Nanobody mutations against a DNA starvation/stationary phase protection protein

The starting design is a 114-residue nanobody (VHH), set against a largely helical patch of the DNA starvation/stationary phase protection protein from Eubacteriales.

Target sequence: MEKLNVYLADLVGAHAKLQNMHWNVVGEHFKMVHEYTETIYRQLYEYIDKVAEYMVMNGKRPFASLKDFAENTTIAQLKSEEYKAGEVVRYSLAIVRALKESAHEIHEETECYLLQGLLEEQIASYSKHIWFLNSMIQPSHR

Starting nanobody: QVQLQESGGGLVQAGGSLRLSCAASGSTVSSNAMGWYRQAPGKQREFVAISYEEYTEYAGSVKGRFTISRDNAKNTVYLQMNSLEPEDTAVYYCNVLRRTTDYWGQGTQVTVSA

Predicted starting complex, target first:
């Protein structure tokens, strides 16, 4: 349950970082990256609620204040400044990989089928995002 | 602890070449995204080049003139800069993205005179 609360904080930290980049991306491929970061952070917003509600349903107290999230997230934050589309894709890939790793660790440690099912759905989505983000990084040739 | 040390900067005439080096410790260049950025006085940091596994990408302004490369045995990344122009004058920073955190070197000054 302690790892699940850190994962919750990481969902909040990741949401904030993606929203920062959504607002501040500039340059080539702007529209695609602007829209895709929004797709990801809106999905993470839903995951935040699902994880927090699972914790409450099981008699646990989720992190809930800005201070709690800021102090416990392992997701490194960015300054409020402009970022190029390529930088945003690179950061987004790192975020989603970190979230997948954390969700996978918790999934392997729990015997609760409800939590396993919740995390499996999230891990599948992260895997698809990683595929898409990696494909955006690849050059058009070898 | 990740540490990056740039070297190879200096003063060069337009049309000349320089090779920047970045020695890394506490992280391996072969397993992380390594990059070069630059910052001219009064301007925002600008992406120059990235190397990540077999992937490389360059800023449009340096494409065809600059080449990023790695020496995994020395845990070092290089930036070969050819056909230098006065507009390339900046402090050049080596960068590694490890997990979700950026690590930066101290920078090395490159000055290109007309």
């Amino acid at each position: 349950m302690e790892k699940l609360n850190v994962y919750l904080a990481d969902l909040v930290g990741a949401h904030a970082k993606l929203q920062n980049m959504h607002w501040n991306v500039v340059g080539e491929h702007f529209k695609m990256v602007h829209e895709y970061t929004e797709t990801i952070y809106r999905q993470l917003y839903e995951y935040i609620d699902k994880v927090a509600e699972y914790m409450v349903m099981n008699g646990k107290r989720p992190f809930a204040s800005l201070k709690d999230f800021a102090e416990n997230t392992t997701i490194a934050q960015l300054k409020s400044e402009e970022y190029k589309a390529g930088e945003v894709v690179r950061y987004s890939l790192a975020i989603v990989r970190a979230l997948k790793e954390s969700a996978h660790e918790i999934h392997e440690e729990t015997e609760c089928y409800l939590l396993q099912g919740l995390l499996e759905e999230q891990i599948a989505s992260y895997s698809k995002h990683i595929w898409f983000l990696n494909s955006m990084i690849q050059p058009s040739h070898r | 602890q990740v540490q990056l040390q740039e070297s190879g900067g200096g003063l060069v005439q337009a049309g000349g070449s320089l090779r920047l080096s970045c020695a890394a410790s506490g992280s391996t260049v072969s397993s992380n995204a390594m990059g070069w950025y630059r910052q001219a006085p009064g301007k925002q940091r600008e992406f120059v080049a990235i190397s990540y596994e077999e992937y490389t990408e360059y800023a449009g302004s340096v494409k065809g003139r600059f080449t990023i490369s790695r020496d995994n045995a020395k845990n070092t990344v290089y930036l070969q800069m050819n056909s230098l122009e006065p507009e390339d004058t900046a402090v050049y920073y080596c960068n590694v993205l490890r997990r979700t955190t950026d690590y930066w070197g101290q920078g090395t000054q490159v000055t290109v005179s007309a």

Residues are numbered sequentially along each chain, not by an antibody scheme. All structures and outcomes are computed rather than measured, each effect coming from a comparison of modelled interfaces.

The nanobody gathers around the target's R90, which meets framework Y37, I50 of CDR2, and N95, L97 and D102 of CDR3. Elsewhere in CDR2, Y52 and Y55 reach the target's R97 and I137, while R99 and T100 of CDR3 lie along the target loop from T74 to A76. Each step mutates the incumbent, the best design so far, and is compared with it.

1. The binder's Y52, in CDR2, hydrogen-bonds to the target's R97. Does Y52K lose or gain affinity? Prediction: it loses a great deal, and the starting design stays. The variant has no reliable docked position. Lysine probably suits this spot poorly because it replaces a hydrogen-bond acceptor with a positive charge beside an arginine.

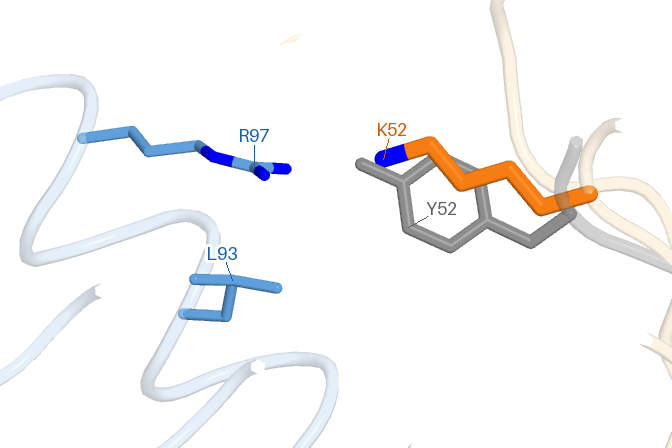
Y52K overlaid on the incumbent's pose near target L93 and R97, with the old side chain gray, the new one orange and target residues blue. Only one of the repeated predictions is pictured each time, with dashes for its possible hydrogen bonds; the description keeps to bonds found in a majority of the models.

2. In CDR2, I50 rests against the target's R90, and E54 has no consistent partner. Does I50F+E54S hurt or help binding? Prediction: it hurts badly, and the pair is dropped. No convincing complex emerges, so there are no contacts to explain the loss or assign it to either mutation.

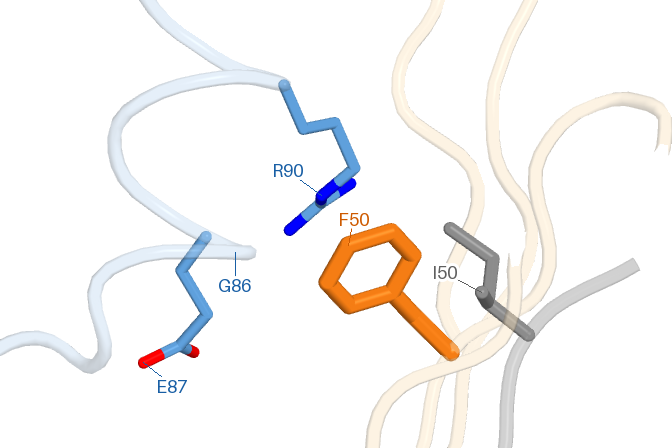
I50F beside target G86, E87 and R90.

3. In CDR3, T100 hydrogen-bonds to the target's K17 and A76 and nestles against I75, A94 and I95. The binder's D102 forms a salt bridge with target R90, and both hydrogen-bonds to and leans on Y91. Does T100I+D102S favour or disfavour binding? Prediction: it strongly disfavours binding and is discarded. The docking becomes uncertain. Isoleucine lacks threonine's hydroxyl and serine lacks aspartate's charge, so either could be responsible.

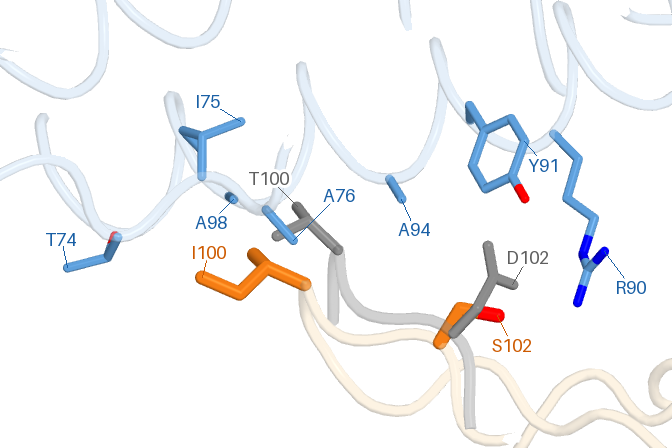
T100I+D102S overlaid on the incumbent's pose, with target T74 to A76, R90, Y91, A94 and A98.

4. A33, in CDR1, only grazes the target's R90, and the binder's E54 holds no steady contact. Does A33W+E54S send binding up, down or leave it flat? Prediction: up, making this the incumbent. W33 lies against target R90 and I137, while S54 finds no lasting partner. The large ring plausibly fills space that alanine leaves empty, though the pairing prevents crediting it alone.

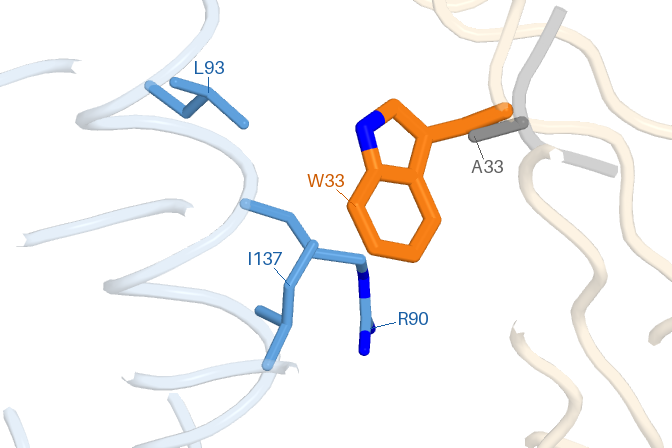
A33W with target R90, L93 and I137.

5. The binder's I50 still rests on target R90, now with W33 in place. What is the binding verdict on I50F? Prediction: very favourable, with much stronger binding, and F50 is kept. Its ring covers target E87 as well as R90. This variant differs from that of step 2 only by W33, which suggests that phenylalanine needs the tryptophan, perhaps because the rings together enclose the arginine.

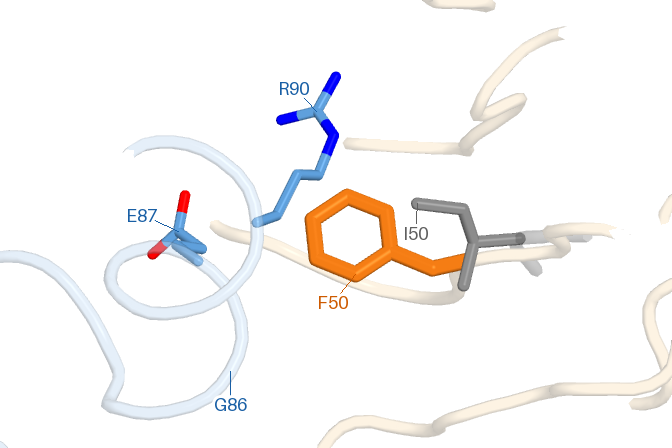
I50F with target G86, E87 and R90.

6. Y55, in CDR2, sits against the target's I137. R99, in CDR3, hydrogen-bonds to the side chain and backbone of target T74 and rests on A98. Is affinity lost or gained with Y55N+R99K? Prediction: much is lost, so the incumbent stands. N55 touches target I137, Q138 and P139, but K99 only brushes A94 and E101. Losing arginine's branched hydrogen-bond donors may matter, as may losing the tyrosine ring.

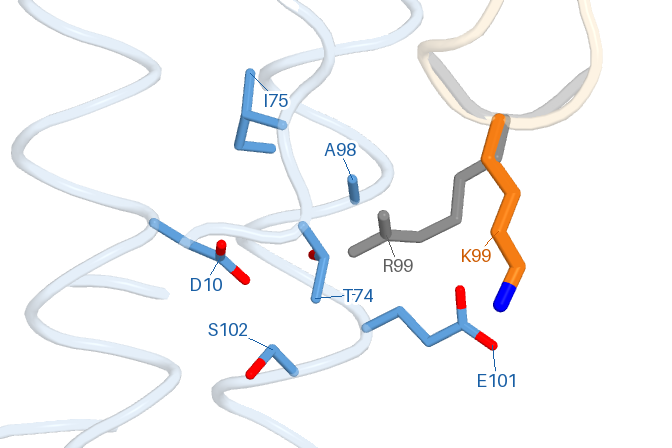
R99K amid target T74, I75, A98 and E101.

7. Neither E53 in CDR2 nor R98 in CDR3 makes a steady contact with the target. Does E53K+R98K help or hurt? Prediction: it helps binding, and both mutations are carried forward. K98 remains unengaged, and K53 sits near the target's R97, where like charges would ordinarily repel. The contacts do not explain this gain.

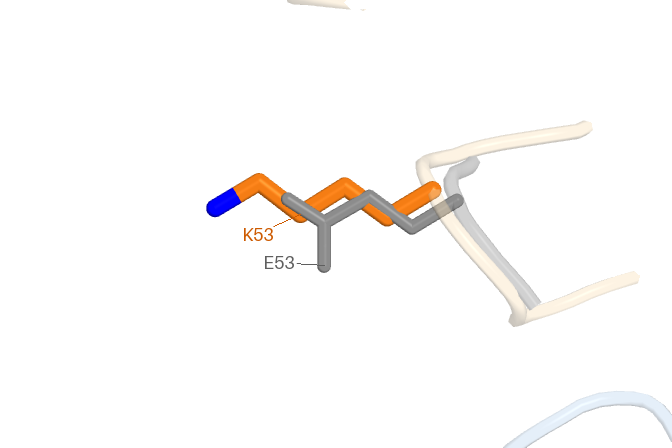
E53K, with no target residue near enough to be drawn.

8. The binder's Y55 now lies on target I137 and Q138, while V96 in CDR3 skims R90. Is binding favoured or disfavoured by Y55H+V96A? Prediction: it is disfavoured, and neither mutation is kept. H55 stays against target I137 and hydrogen-bonds to its backbone but leaves Q138; A96 still skims R90. The smaller ring may cover too little, or alanine may support CDR3 less well.

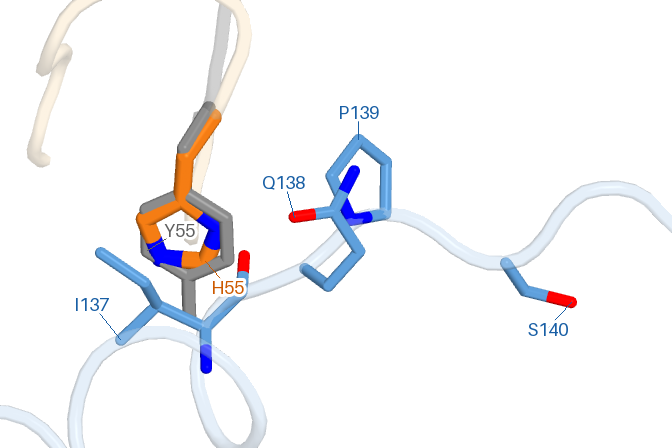
Y55H alongside target I137, Q138, P139 and S140.

9. The binder's Y52 retains its hydrogen bond to target R97. Up, down or flat: how does Y52D affect binding? Prediction: far down, so tyrosine stays. Despite its complementary charge, D52 makes no steady contact with the target. Aspartate is probably too short. Taken with step 1, this suggests the position needs both reach and a hydrogen-bond acceptor.

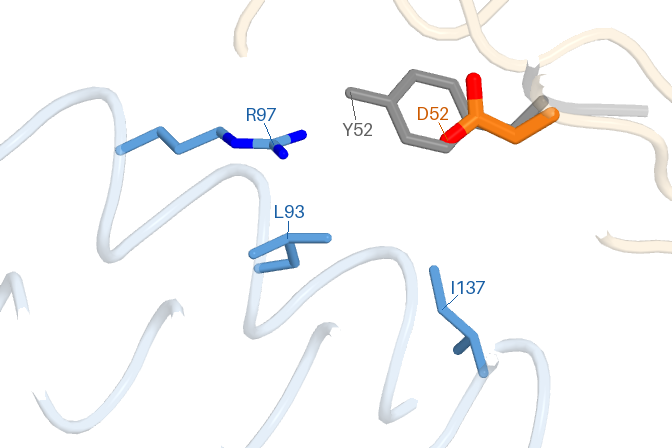
Y52D near target L93, R97 and I137.

10. Y55 of the binder spans target I137 and Q138. What is the verdict on Y55M? Prediction: very unfavourable, with much weaker binding, and it is set aside. M55 keeps only the I137 contact, and a hydrogen bond gained between binder Y37 and target R90 does not compensate. This lone mutation suggests that a flexible, greasy chain cannot replace tyrosine's broad, flat face.

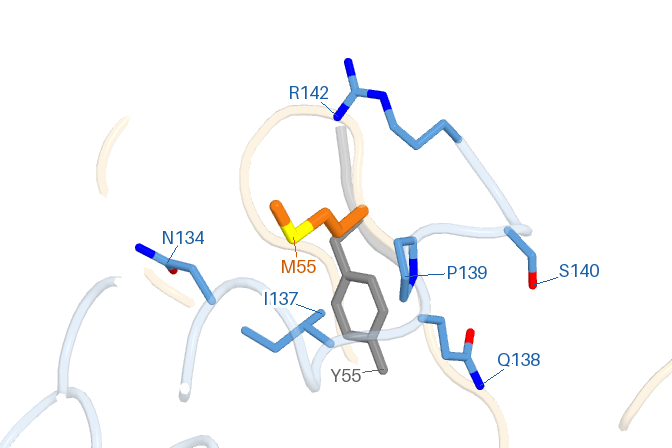
Y55M beside target N134, I137 to S140, and R142.

11. The binder's Y52 bonds to target R97, and its D102 engages target R90 and Y91. Does Y52W+D102E gain or lose affinity? Prediction: it loses heavily, leaving the incumbent in place. W52 presses on target L93, R97 and I137 without the hydrogen bond, while E102 preserves aspartate's contacts. The missing bond is a likely cause, although the longer glutamate could also strain the fit.

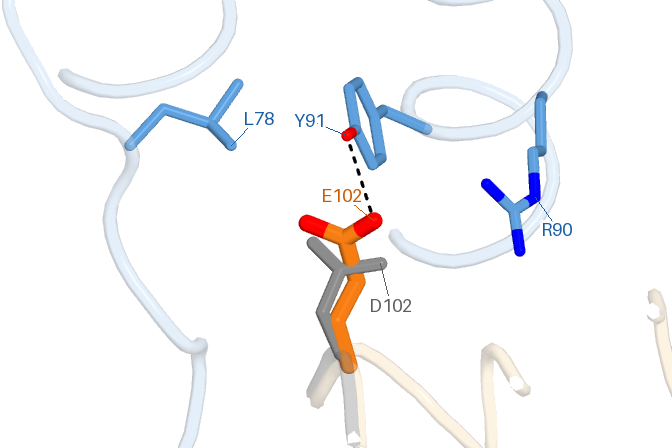
D102E with target L78, R90 and Y91.

12. The binder's W33 lies against target R90 and I137, and F50 against E87 and R90. Does W33F+F50I hurt or help? Prediction: it hurts binding severely and is not adopted. F33 keeps tryptophan's partners and adds target L93, but I50 reaches only R90. Framework Y37 and F47 also stop packing against target E87. That wider loss is consistent with step 5, suggesting F50 helps seat the framework.

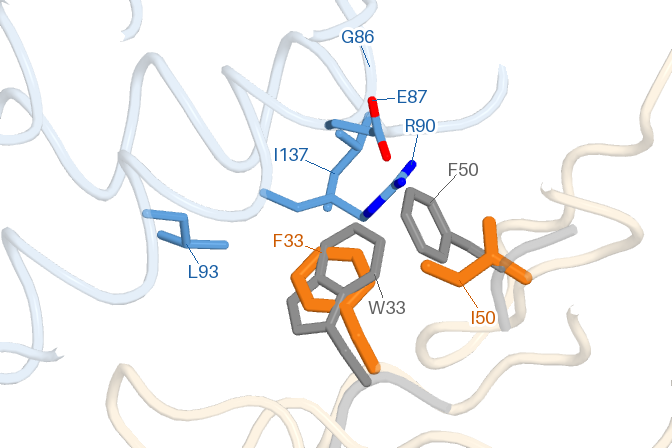
W33F+F50I around target G86, E87, R90, L93 and I137.

13. The binder's Y55 covers target I137 and Q138, and its D102 holds R90 and Y91. Does Y55V+D102Y favour or disfavour binding? Prediction: it greatly disfavours binding, and the incumbent remains. The variant finds no dependable placement. Valine offers less surface than tyrosine, and a neutral residue at 102 cannot form the salt bridge; their effects cannot be separated.

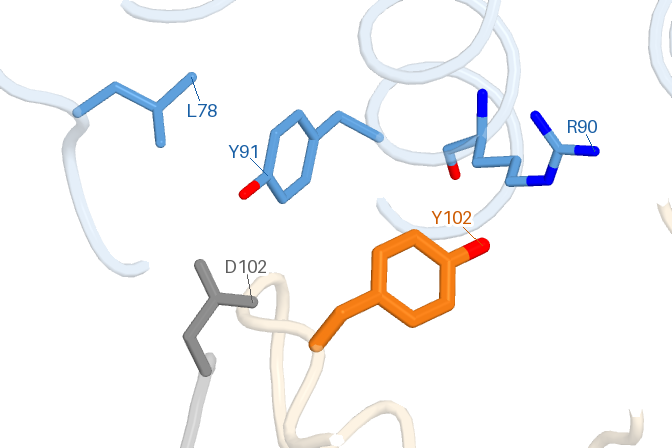
D102Y near target L78, R90 and Y91.

14. In CDR2, F50 rests on target E87 and R90, and Y55 on I137 and Q138. Is binding up, down or flat with F50M+Y55E? Prediction: sharply down, so both rings stay. M50 contacts only target R90, binder Y37 stops packing against E87, and E55 merely grazes I137, Q138 and P139. As with isoleucine at 50, the E87 side loosens, and a charged chain probably suits the hydrophobic I137 poorly.

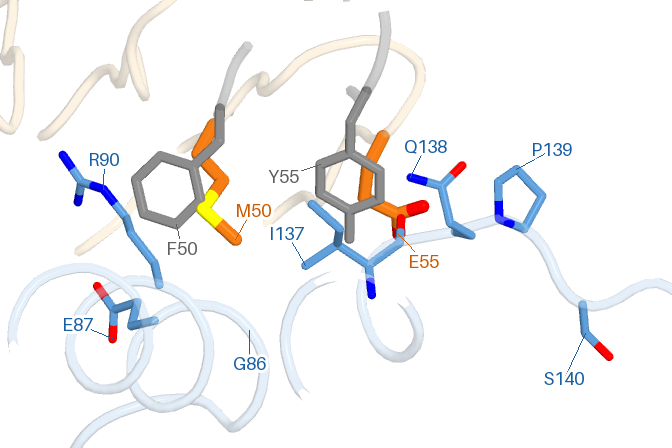
F50M+Y55E with target E87, R90 and I137 to S140.

15. In CDR3, N95 hydrogen-bonds to target R90, and D102 pairs with its charge while bonding to Y91. What is the binding verdict on N95Y+D102K? Prediction: highly unfavourable, and the pair is discarded. No trustworthy binding arrangement appears. Lysine would face the arginine with a like charge, and tyrosine may crowd a space that fits asparagine.

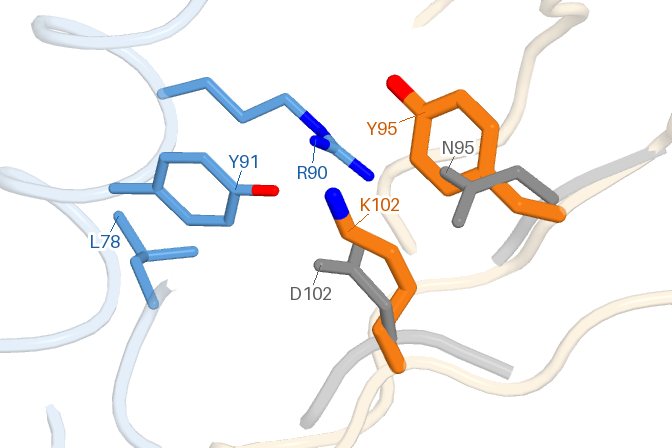
N95Y+D102K overlaid on the incumbent's pose, near target L78, R90 and Y91.

16. S54, in CDR2, lightly touches the target's P139 and S140. Does S54R lose or gain affinity? Prediction: neither to any real extent, so the incumbent keeps its serine. R54 has no consistent target partner. This position probably faces mostly solvent at the rim of the interface.

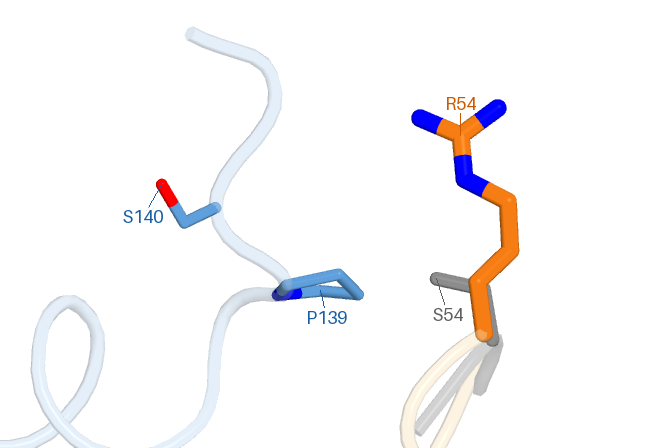
S54R near target P139 and S140.

17. The binder's F50 covers target E87 and R90, while R99 bonds to T74 and rests on A98. Does F50Y+R99Q help or hurt binding? Prediction: it hurts, and the incumbent is retained. Y50 keeps the ring's contacts and adds a hydrogen bond to target R90, but Q99 only brushes A94 and E101. The lost T74 bonds, echoing step 6, are a plausible cause, though a cost from the new hydroxyl cannot be excluded.

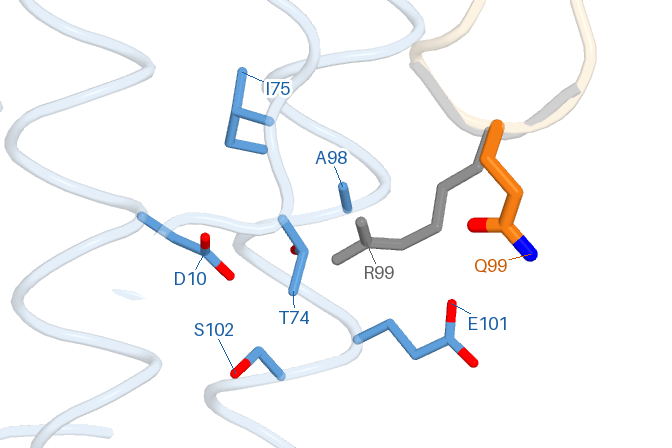
R99Q amid target T74, I75, A98 and E101.

The best design overall is that of step 7, carrying A33W+I50F+E53K+E54S+R98K. Its interface is modelled with confidence, and its predicted binding is far better than the starting design's.

Final nanobody: QVQLQESGGGLVQAGGSLRLSCAASGSTVSSNWMGWYRQAPGKQREFVAFSYKSYTEYAGSVKGRFTISRDNAKNTVYLQMNSLEPEDTAVYYCNVLKRTTDYWGQGTQVTVSA

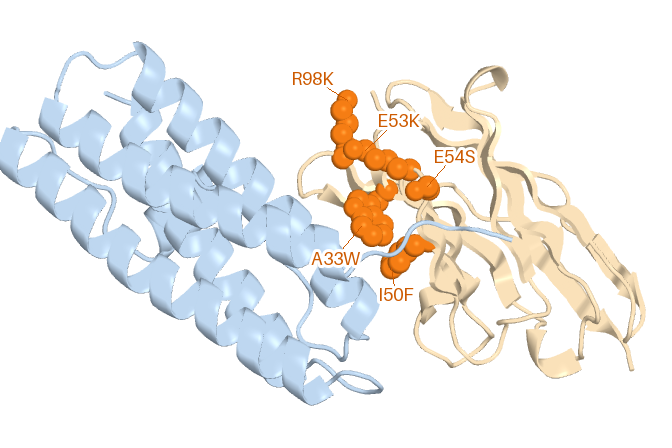
The whole final complex, with the target pale blue, the binder pale orange and side chains that differ from the start as orange spheres.

What the predictions favour is a binder that surrounds the target's R90 with aromatic and polar groups. W33 and F50 supply the rings, apparently in cooperation, and F50 joins framework Y37 and F47 against target E87. The binder's L97 adds hydrophobic contact, N95 a hydrogen bond and D102 a salt bridge. Every variant altering D102 fares much worse, though each carries a second mutation.

On the flanks, the predictions favour tyrosine at binder position 52 to reach and bond with target R97, and tyrosine at 55 to cover I137 and Q138. R99 and T100 hold the target's T74 to A76 loop and seem worth preserving, though they too are changed only in pairs. Binder position 54 accepts serine or arginine about equally, and the benefit of the K53 and K98 pair remains unexplained.

The changes to avoid, on these predictions, are charged residues at binder position 52, smaller or more flexible side chains in place of the rings at 50 and 55, and swaps that give up the target's T74 hydrogen bonds or the R90 salt bridge.